Designing a minibinder against a Stenotrophomonas immunity protein

The target is an Immunity 22 family protein from an unclassified Stenotrophomonas.

Target sequence: MKVHWNDCGEGPTSDAPVELDLAQTQLVWSDEVRGVEGNFLGITDGSGNTVQFYFTEGIPDDVEDASHLTIVLVDFPVIEERGSYSKQVAIGEVAGLIAKVFEMGASYRSFSGLRFVEW

Starting binder sequence: MFFLVRFTFDDDNGIDKEIVKQAFEDKGIIVLSISDYKDSNGKDKVMLVALPPNLEARKEAKNLLPLEVRAGAPSDFLGITKEQYEKLVKKKN

Co-folded model of the target and the binder:
Amino acid sequence: MKVHWNDCGEGPTSDAPVELDLAQTQLVWSDEVRGVEGNFLGITDGSGNTVQFYFTEGIPDDVEDASHLTIVLVDFPVIEERGSYSKQVAIGEVAGLIAKVFEMGASYRSFSGLRFVEW
Amino acid sequence: MFFLVRFTFDDDNGIDKEIVKQAFEDKGIIVLSISDYKDSNGKDKVMLVALPPNLEARKEAKNLLPLEVRAGAPSDFLGITKEQYEKLVKKKN
Repeated sequence: MKVHWNDCGEGPTSDAPVELDLAQTQLVWSDEVRGVEGNFLGITDGSGNTVQFYFTEGIPDDVEDASHLTIVLVDFPVIEERGSYSKQVAIGEVAGLIAKVFEMGASYRSFSGLRFVEW
Repeated sequence: MFFLVRFTFDDDNGIDKEIVKQAFEDKGIIVLSISDYKDSNGKDKVMLVALPPNLEARKEAKNLLPLEVRAGAPSDFLGITKEQYEKLVKKKN
């Protein structure tokens, strides 16, 4: 799938994404995208659907286990509807969601618990 | 290339939305919306959605925010096609 990310202003943008498999994408999420507010990883499937995993807050310096922090917005932009489908999740949930994106695609219709946010 | 960006920031004192919108538009960046909302903790927030028409405009967009709210990290949302950009511009709200 086509993967783009932002790590404090670095990383491939969505106009020049990198073709990655699941394992490579999981490594980018764990190793390249730091838990800093505004950092994100995005995945675009073959149908042009996009999902982004966006840090709405930074990981505190003194936390031992960040996986339980609910600071990631899962966001499915839908340009035609002028809005996005989104939900907040814990950092530890993201790996499973990325795996589901590779299995099912990046359509919001394959995911539950989302709310529509108009732009 | 074209972009859709989303800025979210605290609004403790109420920003002048028309001044911010004009500052973006003076630089060729269309503002789709500026919305008030409350986060999960009940804190007053603002969401600004804008369409930079190129990478340089995307990089400069944070600097068009008022100084008192600029400290938040920039939100990059999505690079978009010209067709997607034109659809968003033509769907006037």

Nothing here has been measured: all structures and effects on binding are a model's predictions.

Step 1. What do S33Y and N93T do, when the binder's Ser33 only grazes target Trp119 and its Asn93 has no lasting contact? Prediction: the calculation strongly disfavors the pair, and the starting sequence remains the working design. The model cannot place the variant reliably. Tyrosine may be too bulky beside Trp119, but neither change is tested alone.

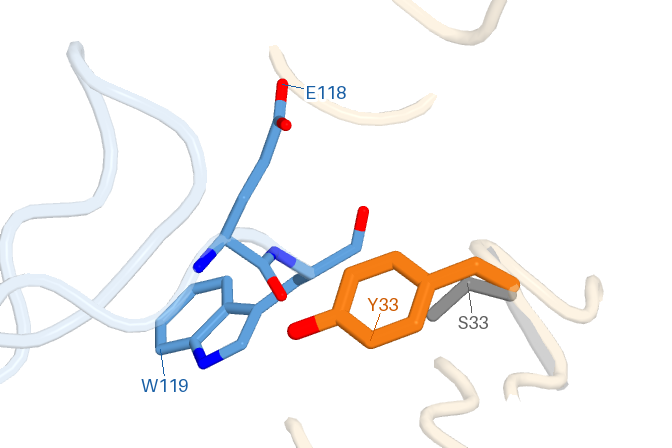
S33Y overlaid on the earlier pose near target Glu118 and Trp119, with the old side chain gray, the new one orange and target residues blue. Throughout, dashed lines are the polar contacts of just the one model drawn; the text follows the consensus of the predictions, so the two can differ.

Step 2. The binder's Arg6 forms a salt bridge with target Asp75, while its Pro74 brushes target Gly38 and Tyr54. How do R6H and P74N fare? Prediction: computed affinity falls, and both are dropped. No dependable pose emerges. Histidine, shorter and mostly uncharged, probably cannot keep the salt bridge, though losing proline could also loosen the loop.

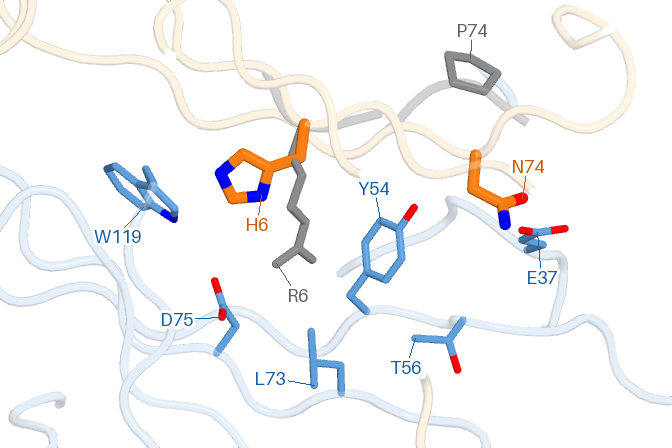
R6H and P74N overlaid on the earlier pose, with target Tyr54, Asp75 and Trp119.

Step 3. What about L78I, G79L and K91E? In the binder, Leu78 lightly meets several residues, including target Gln52 and Pro77; the Gly79 backbone hydrogen-bonds to target Ser14; and Lys91 hydrogen-bonds to target Glu80 and Arg82. Prediction: the model finds the trio deleterious, and it is discarded. The pose is uncertain, but leucine may not fit the glycine's space, and glutamate may repel Glu80.

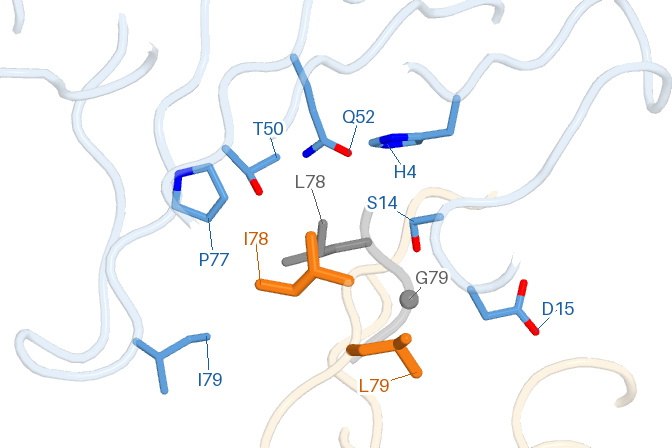
L78I and G79L with target Ser14, Gln52 and Pro77.

Step 4. Binder Leu32 rests against target Arg82 and bonds to it through the backbone, next to Ser33 and its faint contact with target Trp119. What follows from L32F and S33R? Prediction: binding is less likely, by the model, so the working design stands. With no trustworthy pose, the contacts cannot show which change is responsible.

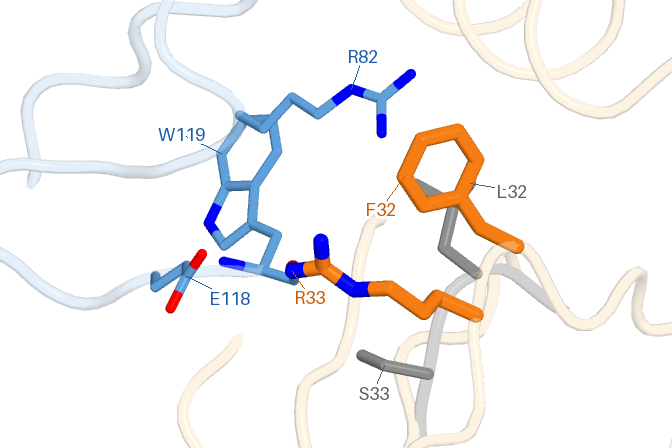
L32F and S33R with target Arg82, Glu118 and Trp119.

Step 5. Do F77M and L88R matter, given that binder Phe77 skims target His4, Phe40 and Gln52, and binder Leu88 lies against target Ile79 and Arg82? Prediction: the pair is neutral in the calculation and is not kept. Met77 makes only light contact, and Arg88 leans on target Glu80 and Arg82. Gains elsewhere, such as a hydrogen bond from binder Arg6 to target Gln52, may offset losses, such as binder Gln84 leaving Ile79.

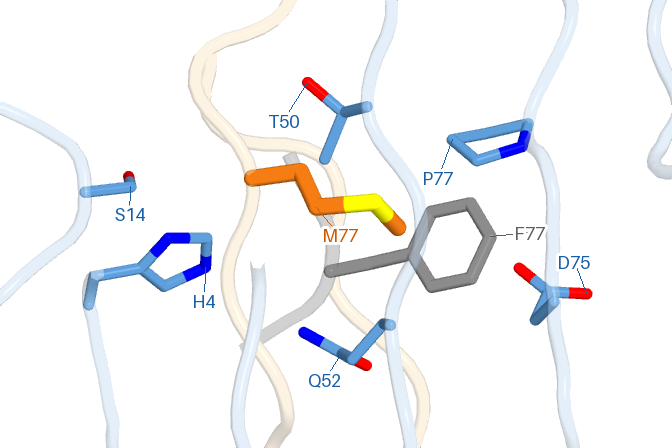
F77M with target His4, Gln52 and Asp75, the old binder overlaid on the new pose.

Step 6. Binder Ser75 scarcely reaches target Tyr54, and binder Gln84, in the third helix, sits against target Ile79. Where do S75M and Q84I lead? Prediction: modelled affinity falls sharply, and neither is retained. The binder finds no settled position. Both changes replace polar groups with hydrophobic ones, which might cost favorable contacts with water.

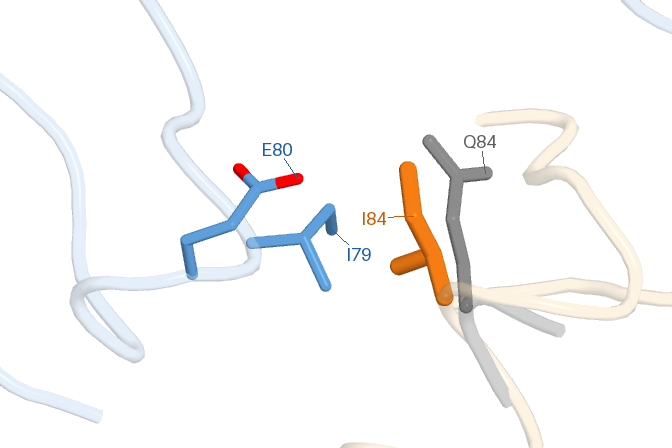
Q84I overlaid on the earlier pose, with target Ile79 and Glu80.

Step 7. Binder Phe77 and Leu78, on the fourth strand, touch the target only lightly, and Asn93 has no steady partner. What comes of F77M, L78F and N93Y? Prediction: the calculation disfavors the set, which is left behind. There is no reliable pose to inspect. Since F77M belongs to a neutral pair in step 5, the new aromatic rings are the likelier cause.

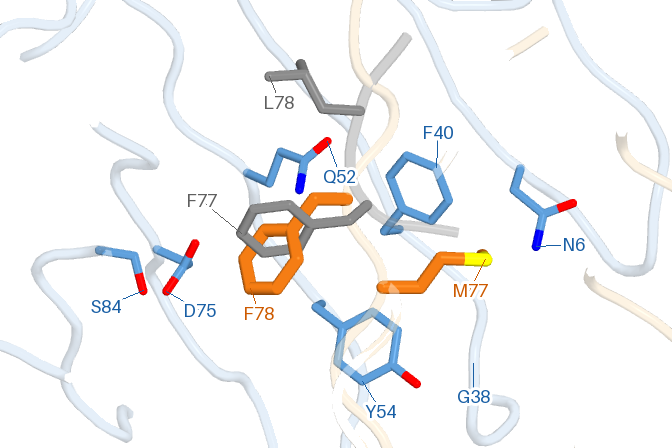
F77M and L78F with target Phe40, Gln52, Tyr54 and Asp75.

Step 8. How about M1Q and S35R, where binder Met1 lies against target Asp15 and binder Ser35, on the second strand, makes no stable contact? Prediction: computed affinity rises, and this becomes the working design. Gln1 keeps the Asp15 contact. Arg35 reaches target Glu118 and hydrogen-bonds to the backbone of target Trp119, as binder Ser33 now does too. Arginine's reach plausibly outweighs its closeness to the like-charged target Arg82, though M1Q may contribute.

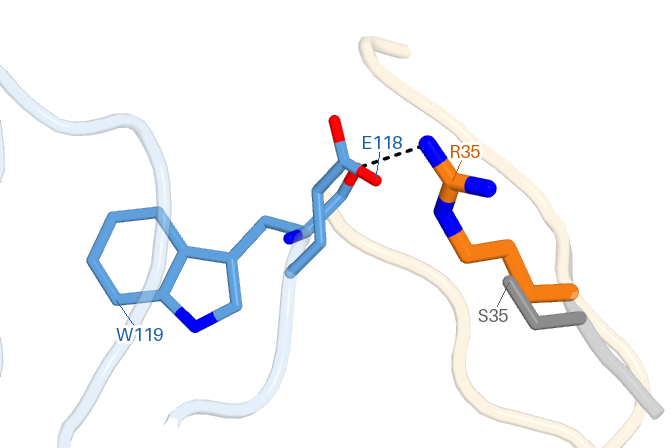
S35R with target Glu118 and Trp119.

Step 9. Binder Asp76 touches target Phe40 near the similarly negative target Asp75, and binder Leu88 meets target Ile79. What do D76M and L88M bring? Prediction: modelled affinity holds about level, and the working design is unchanged. The pose shifts, putting Met76 against target Gln52, Pro77 and Trp119, and Met88 against target Ile79 and Arg82. The binder seems to trade one arrangement for a comparable one.

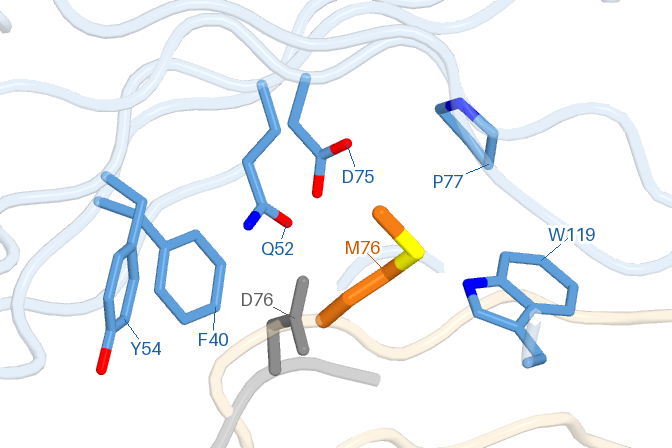
D76M with target Phe40, Gln52, Asp75, Pro77 and Trp119.

Step 10. On the binder's first strand, Phe3 contacts target Asp15 and Leu4 contacts target Trp119. What is the effect of F3L and L4E? Prediction: the variant is less likely to bind, by the model, and is set aside. Its placement is unresolved. An added negative charge may be unwelcome beside the tryptophan of an already acidic target.

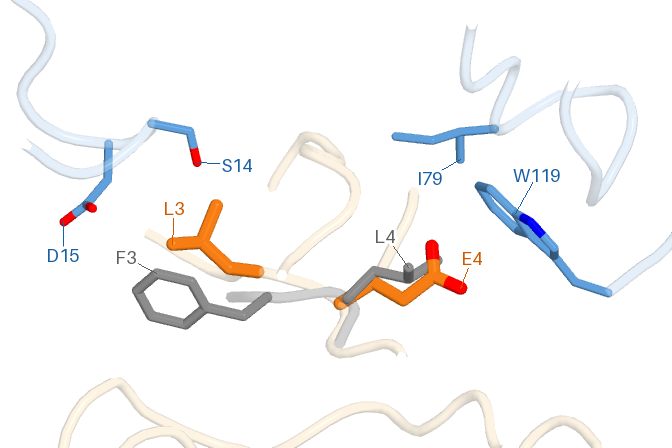
F3L and L4E overlaid on the earlier pose, with target Asp15 and Trp119.

Step 11. What happens with S33H and K91T, now that binder Ser33 bonds to the backbone of target Trp119 and binder Lys91 only brushes target Glu80 and Arg82? Prediction: the pair is deleterious in the model and is not adopted. His33 keeps the bond and packs against Trp119, while Thr91 hydrogen-bonds to Arg82. Binder Leu32 loses its packing on Arg82, a possible cost, but the contacts do not clearly explain the result.

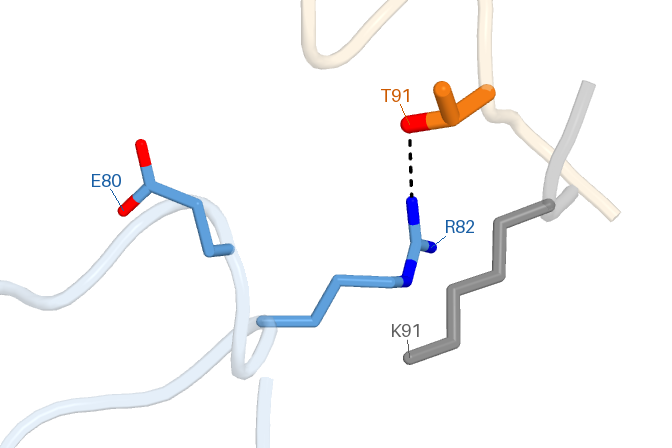
K91T with target Glu80 and Arg82.

Step 12. Binder Leu88 rests on target Ile79, and binder Lys92 just reaches target Arg82. How does the model respond to L88K and K92F? Prediction: it heavily disfavors them, and both are dropped. No convincing pose remains. Lysine is probably a poor partner for hydrophobic Ile79, yet arginine at position 88 is tolerated in step 5, so charge alone is an unlikely explanation.

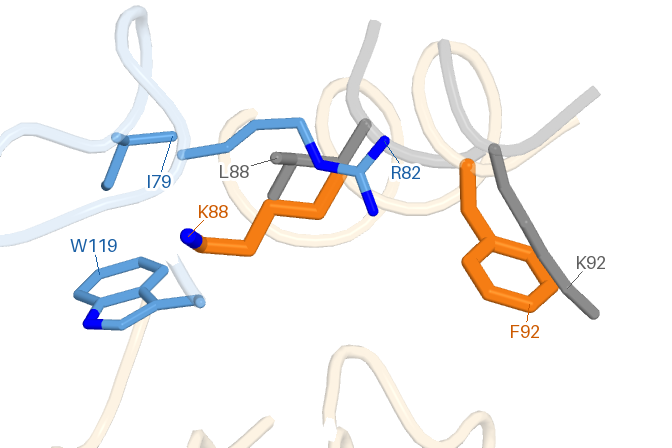
L88K and K92F with target Ile79, Arg82 and Trp119.

Step 13. What should we expect of S40D, F77V and K91M? In the binder, Ser40 grazes target Gln88, Phe77 now lies on target Thr13, and Lys91 is loosely near target Glu80 and Arg82. Prediction: computed affinity rises greatly, and all three enter the working design. Asp40 forms a salt bridge with target Arg115. Val77 packs against target Tyr54 and makes a backbone hydrogen bond to target Gln52, as Met91 does to Arg82. Binder Leu78 and Lys87 also settle onto target Asp75 and Ile79, respectively. Valine suits strands and may seat this one better, but the credit cannot be divided.

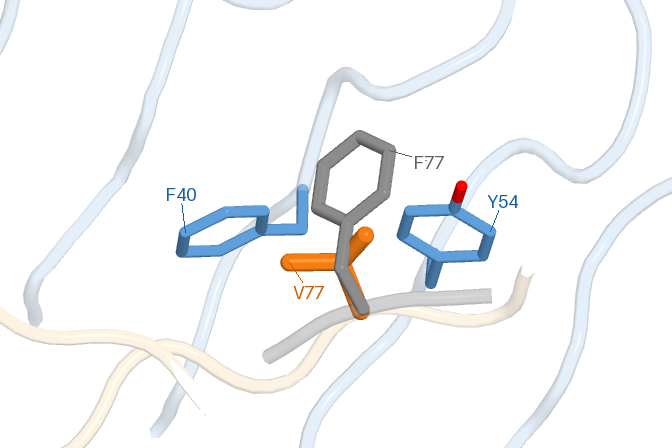
F77V with target Phe40 and Tyr54, the old binder overlaid on the new pose.

Step 14. The backbones of binder Ser75 and Val77 bond to target Tyr54 and Gln52, respectively, and the valine also packs against Tyr54. What do S75L and V77A do? Prediction: binding becomes far less likely, by the model, and neither is kept. Both bonds disappear, leaving Leu75 and Ala77 in faint contact with target Phe40 and Gln52. This suggests that the interface depends on close seating of the fourth strand.

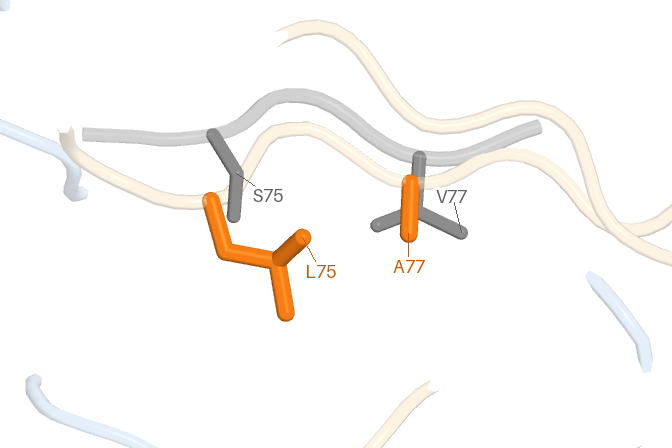
S75L and V77A, with the old binder overlaid on the new pose.

Step 15. Binder Leu4 and Leu32 both contact target Trp119, and Leu32 also has packing and a backbone bond with target Arg82. How do L4Q and L32F fare? Prediction: the calculation favors the pair, which joins the working design. Both positions keep their packing, though Phe32 lacks the backbone bond. Binder Arg6 gains contact with Trp119, and binder Arg35 moves its hydrogen bond to the backbone of target Glu118, escaping Arg82. Relief of that repulsion may help. The result also hints that S33R is the trouble in step 4, although the background differs.

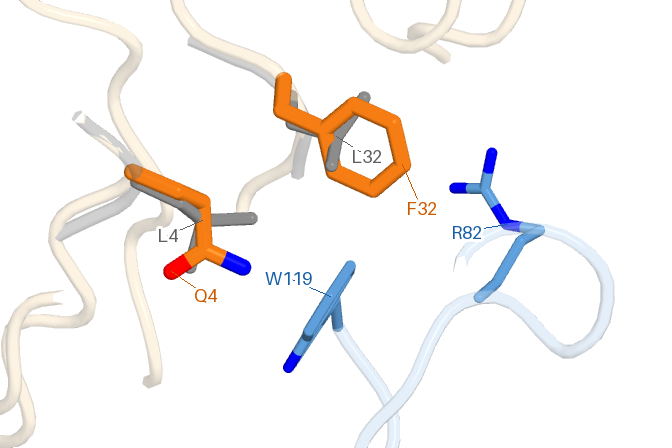
L4Q and L32F with target Arg82 and Trp119.

Step 16. What of S75E, D76E and I80F? Binder Ser75 and Ile80 make backbone bonds to target Tyr54 and Ser14, respectively, and binder Asp76 touches target Leu73. Prediction: the set is neutral in the model and goes no further. The glutamates preserve the old contacts, while Phe80 exchanges the Ser14 bond for packing on target Pro77, Ile79 and Trp119. Binder Arg6 loses Trp119, so gains and losses may cancel.

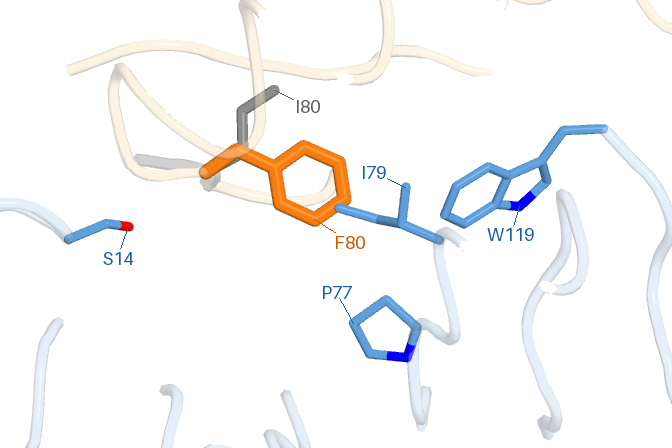
I80F with target Ser14, Pro77, Ile79 and Trp119.

Step 17. Binder Arg6 pairs with target Asp75 and lies against target Trp119, while binder Arg35 pairs with target Glu118. What follows from R6D and R35F? Prediction: modelled affinity falls steeply, so the arginines stay. Asp6 hardly reaches Trp119, and Phe35 packs there without holding Glu118. Losing both salt bridges is the likely cause, though their separate shares are unknown.

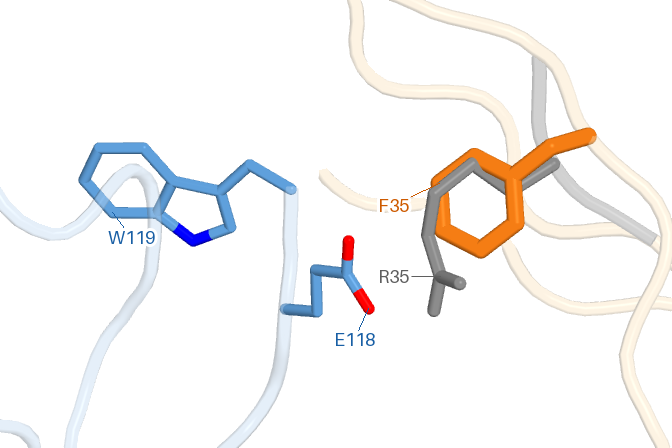
R35F with target Glu118 and Trp119.

Step 18. Do F9L and K82Q make a difference, when binder Phe9 has no persistent target contact and binder Lys82 bonds through its backbone to target Asp15? Prediction: computed affinity is essentially unchanged, and the working design stands. Leu9 stays out of contact and Gln82 keeps the bond, presumably because a backbone interaction does not need lysine's side chain.

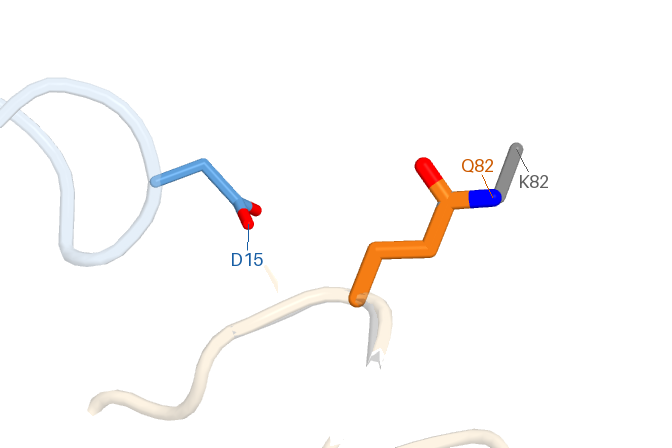
K82Q with target Asp15.

Step 19. What do D76E and I80F do without S75E, starting again from binder Asp76 against target Leu73 and binder Ile80 bonded to target Ser14? Prediction: the calculation disfavors the pair, and it is not kept. Glu76 retains Leu73, but Phe80 loses the Ser14 bond and meets target Pro77 and Trp119 without reaching Ile79. Binder Arg6 loses Trp119, and binder Arg35 returns toward target Arg82. Comparison with step 16 suggests that S75E compensates, perhaps by subtly altering the fit.

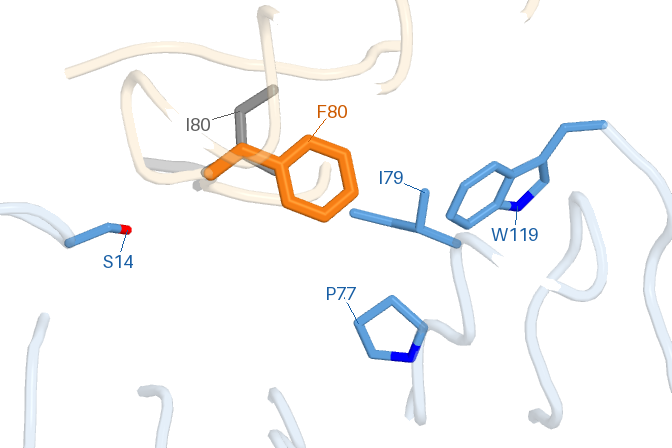
I80F with target Ser14, Pro77, Ile79 and Trp119.

The best design overall is that of step 15, carrying M1Q, L4Q, L32F, S35R, S40D, F77V and K91M. The model favors it far above the start and is confident of its interface.

Final sequence: QFFQVRFTFDDDNGIDKEIVKQAFEDKGIIVFSIRDYKDDNGKDKVMLVALPPNLEARKEAKNLLPLEVRAGAPSDVLGITKEQYEKLVKMKN

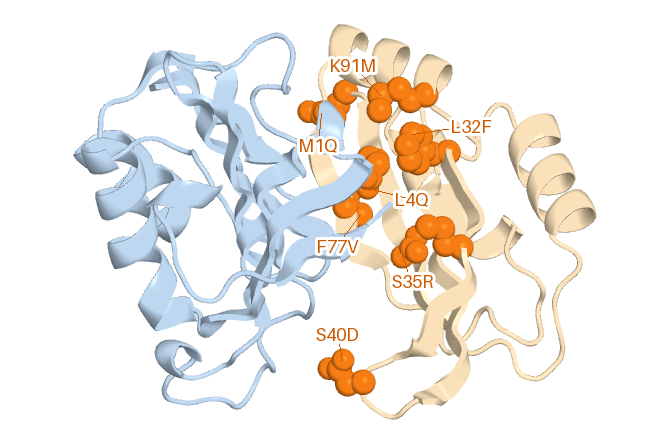
The final complex, with the target pale blue, the binder pale orange and side chains that differ from the start as orange spheres.

What, then, does this target want? The predictions favor a closely seated strand at binder positions 75 to 80, with backbone bonds to target Tyr54, Gln52 and Ser14. Here they prefer small Ser75 and Gly79, compact branched Val77 and hydrophobic Leu78. They also favor long, positive side chains at binder positions 6 and 35 for target Asp75 and Glu118. Binder Gln4, Phe32, Val49, Leu78 and Leu88 supply uncharged packing around target Trp119, while binder Gln84, Lys87, Leu88 and Met91 cover target Ile79 from the third helix.

The predictions disfavor variants that remove those arginines, put glutamate at binder position 4 or 91, enlarge binder Ser33 or Gly79, or place a large hydrophobic residue at binder position 75. These preferences all come from changes made in groups, so each remains an inference.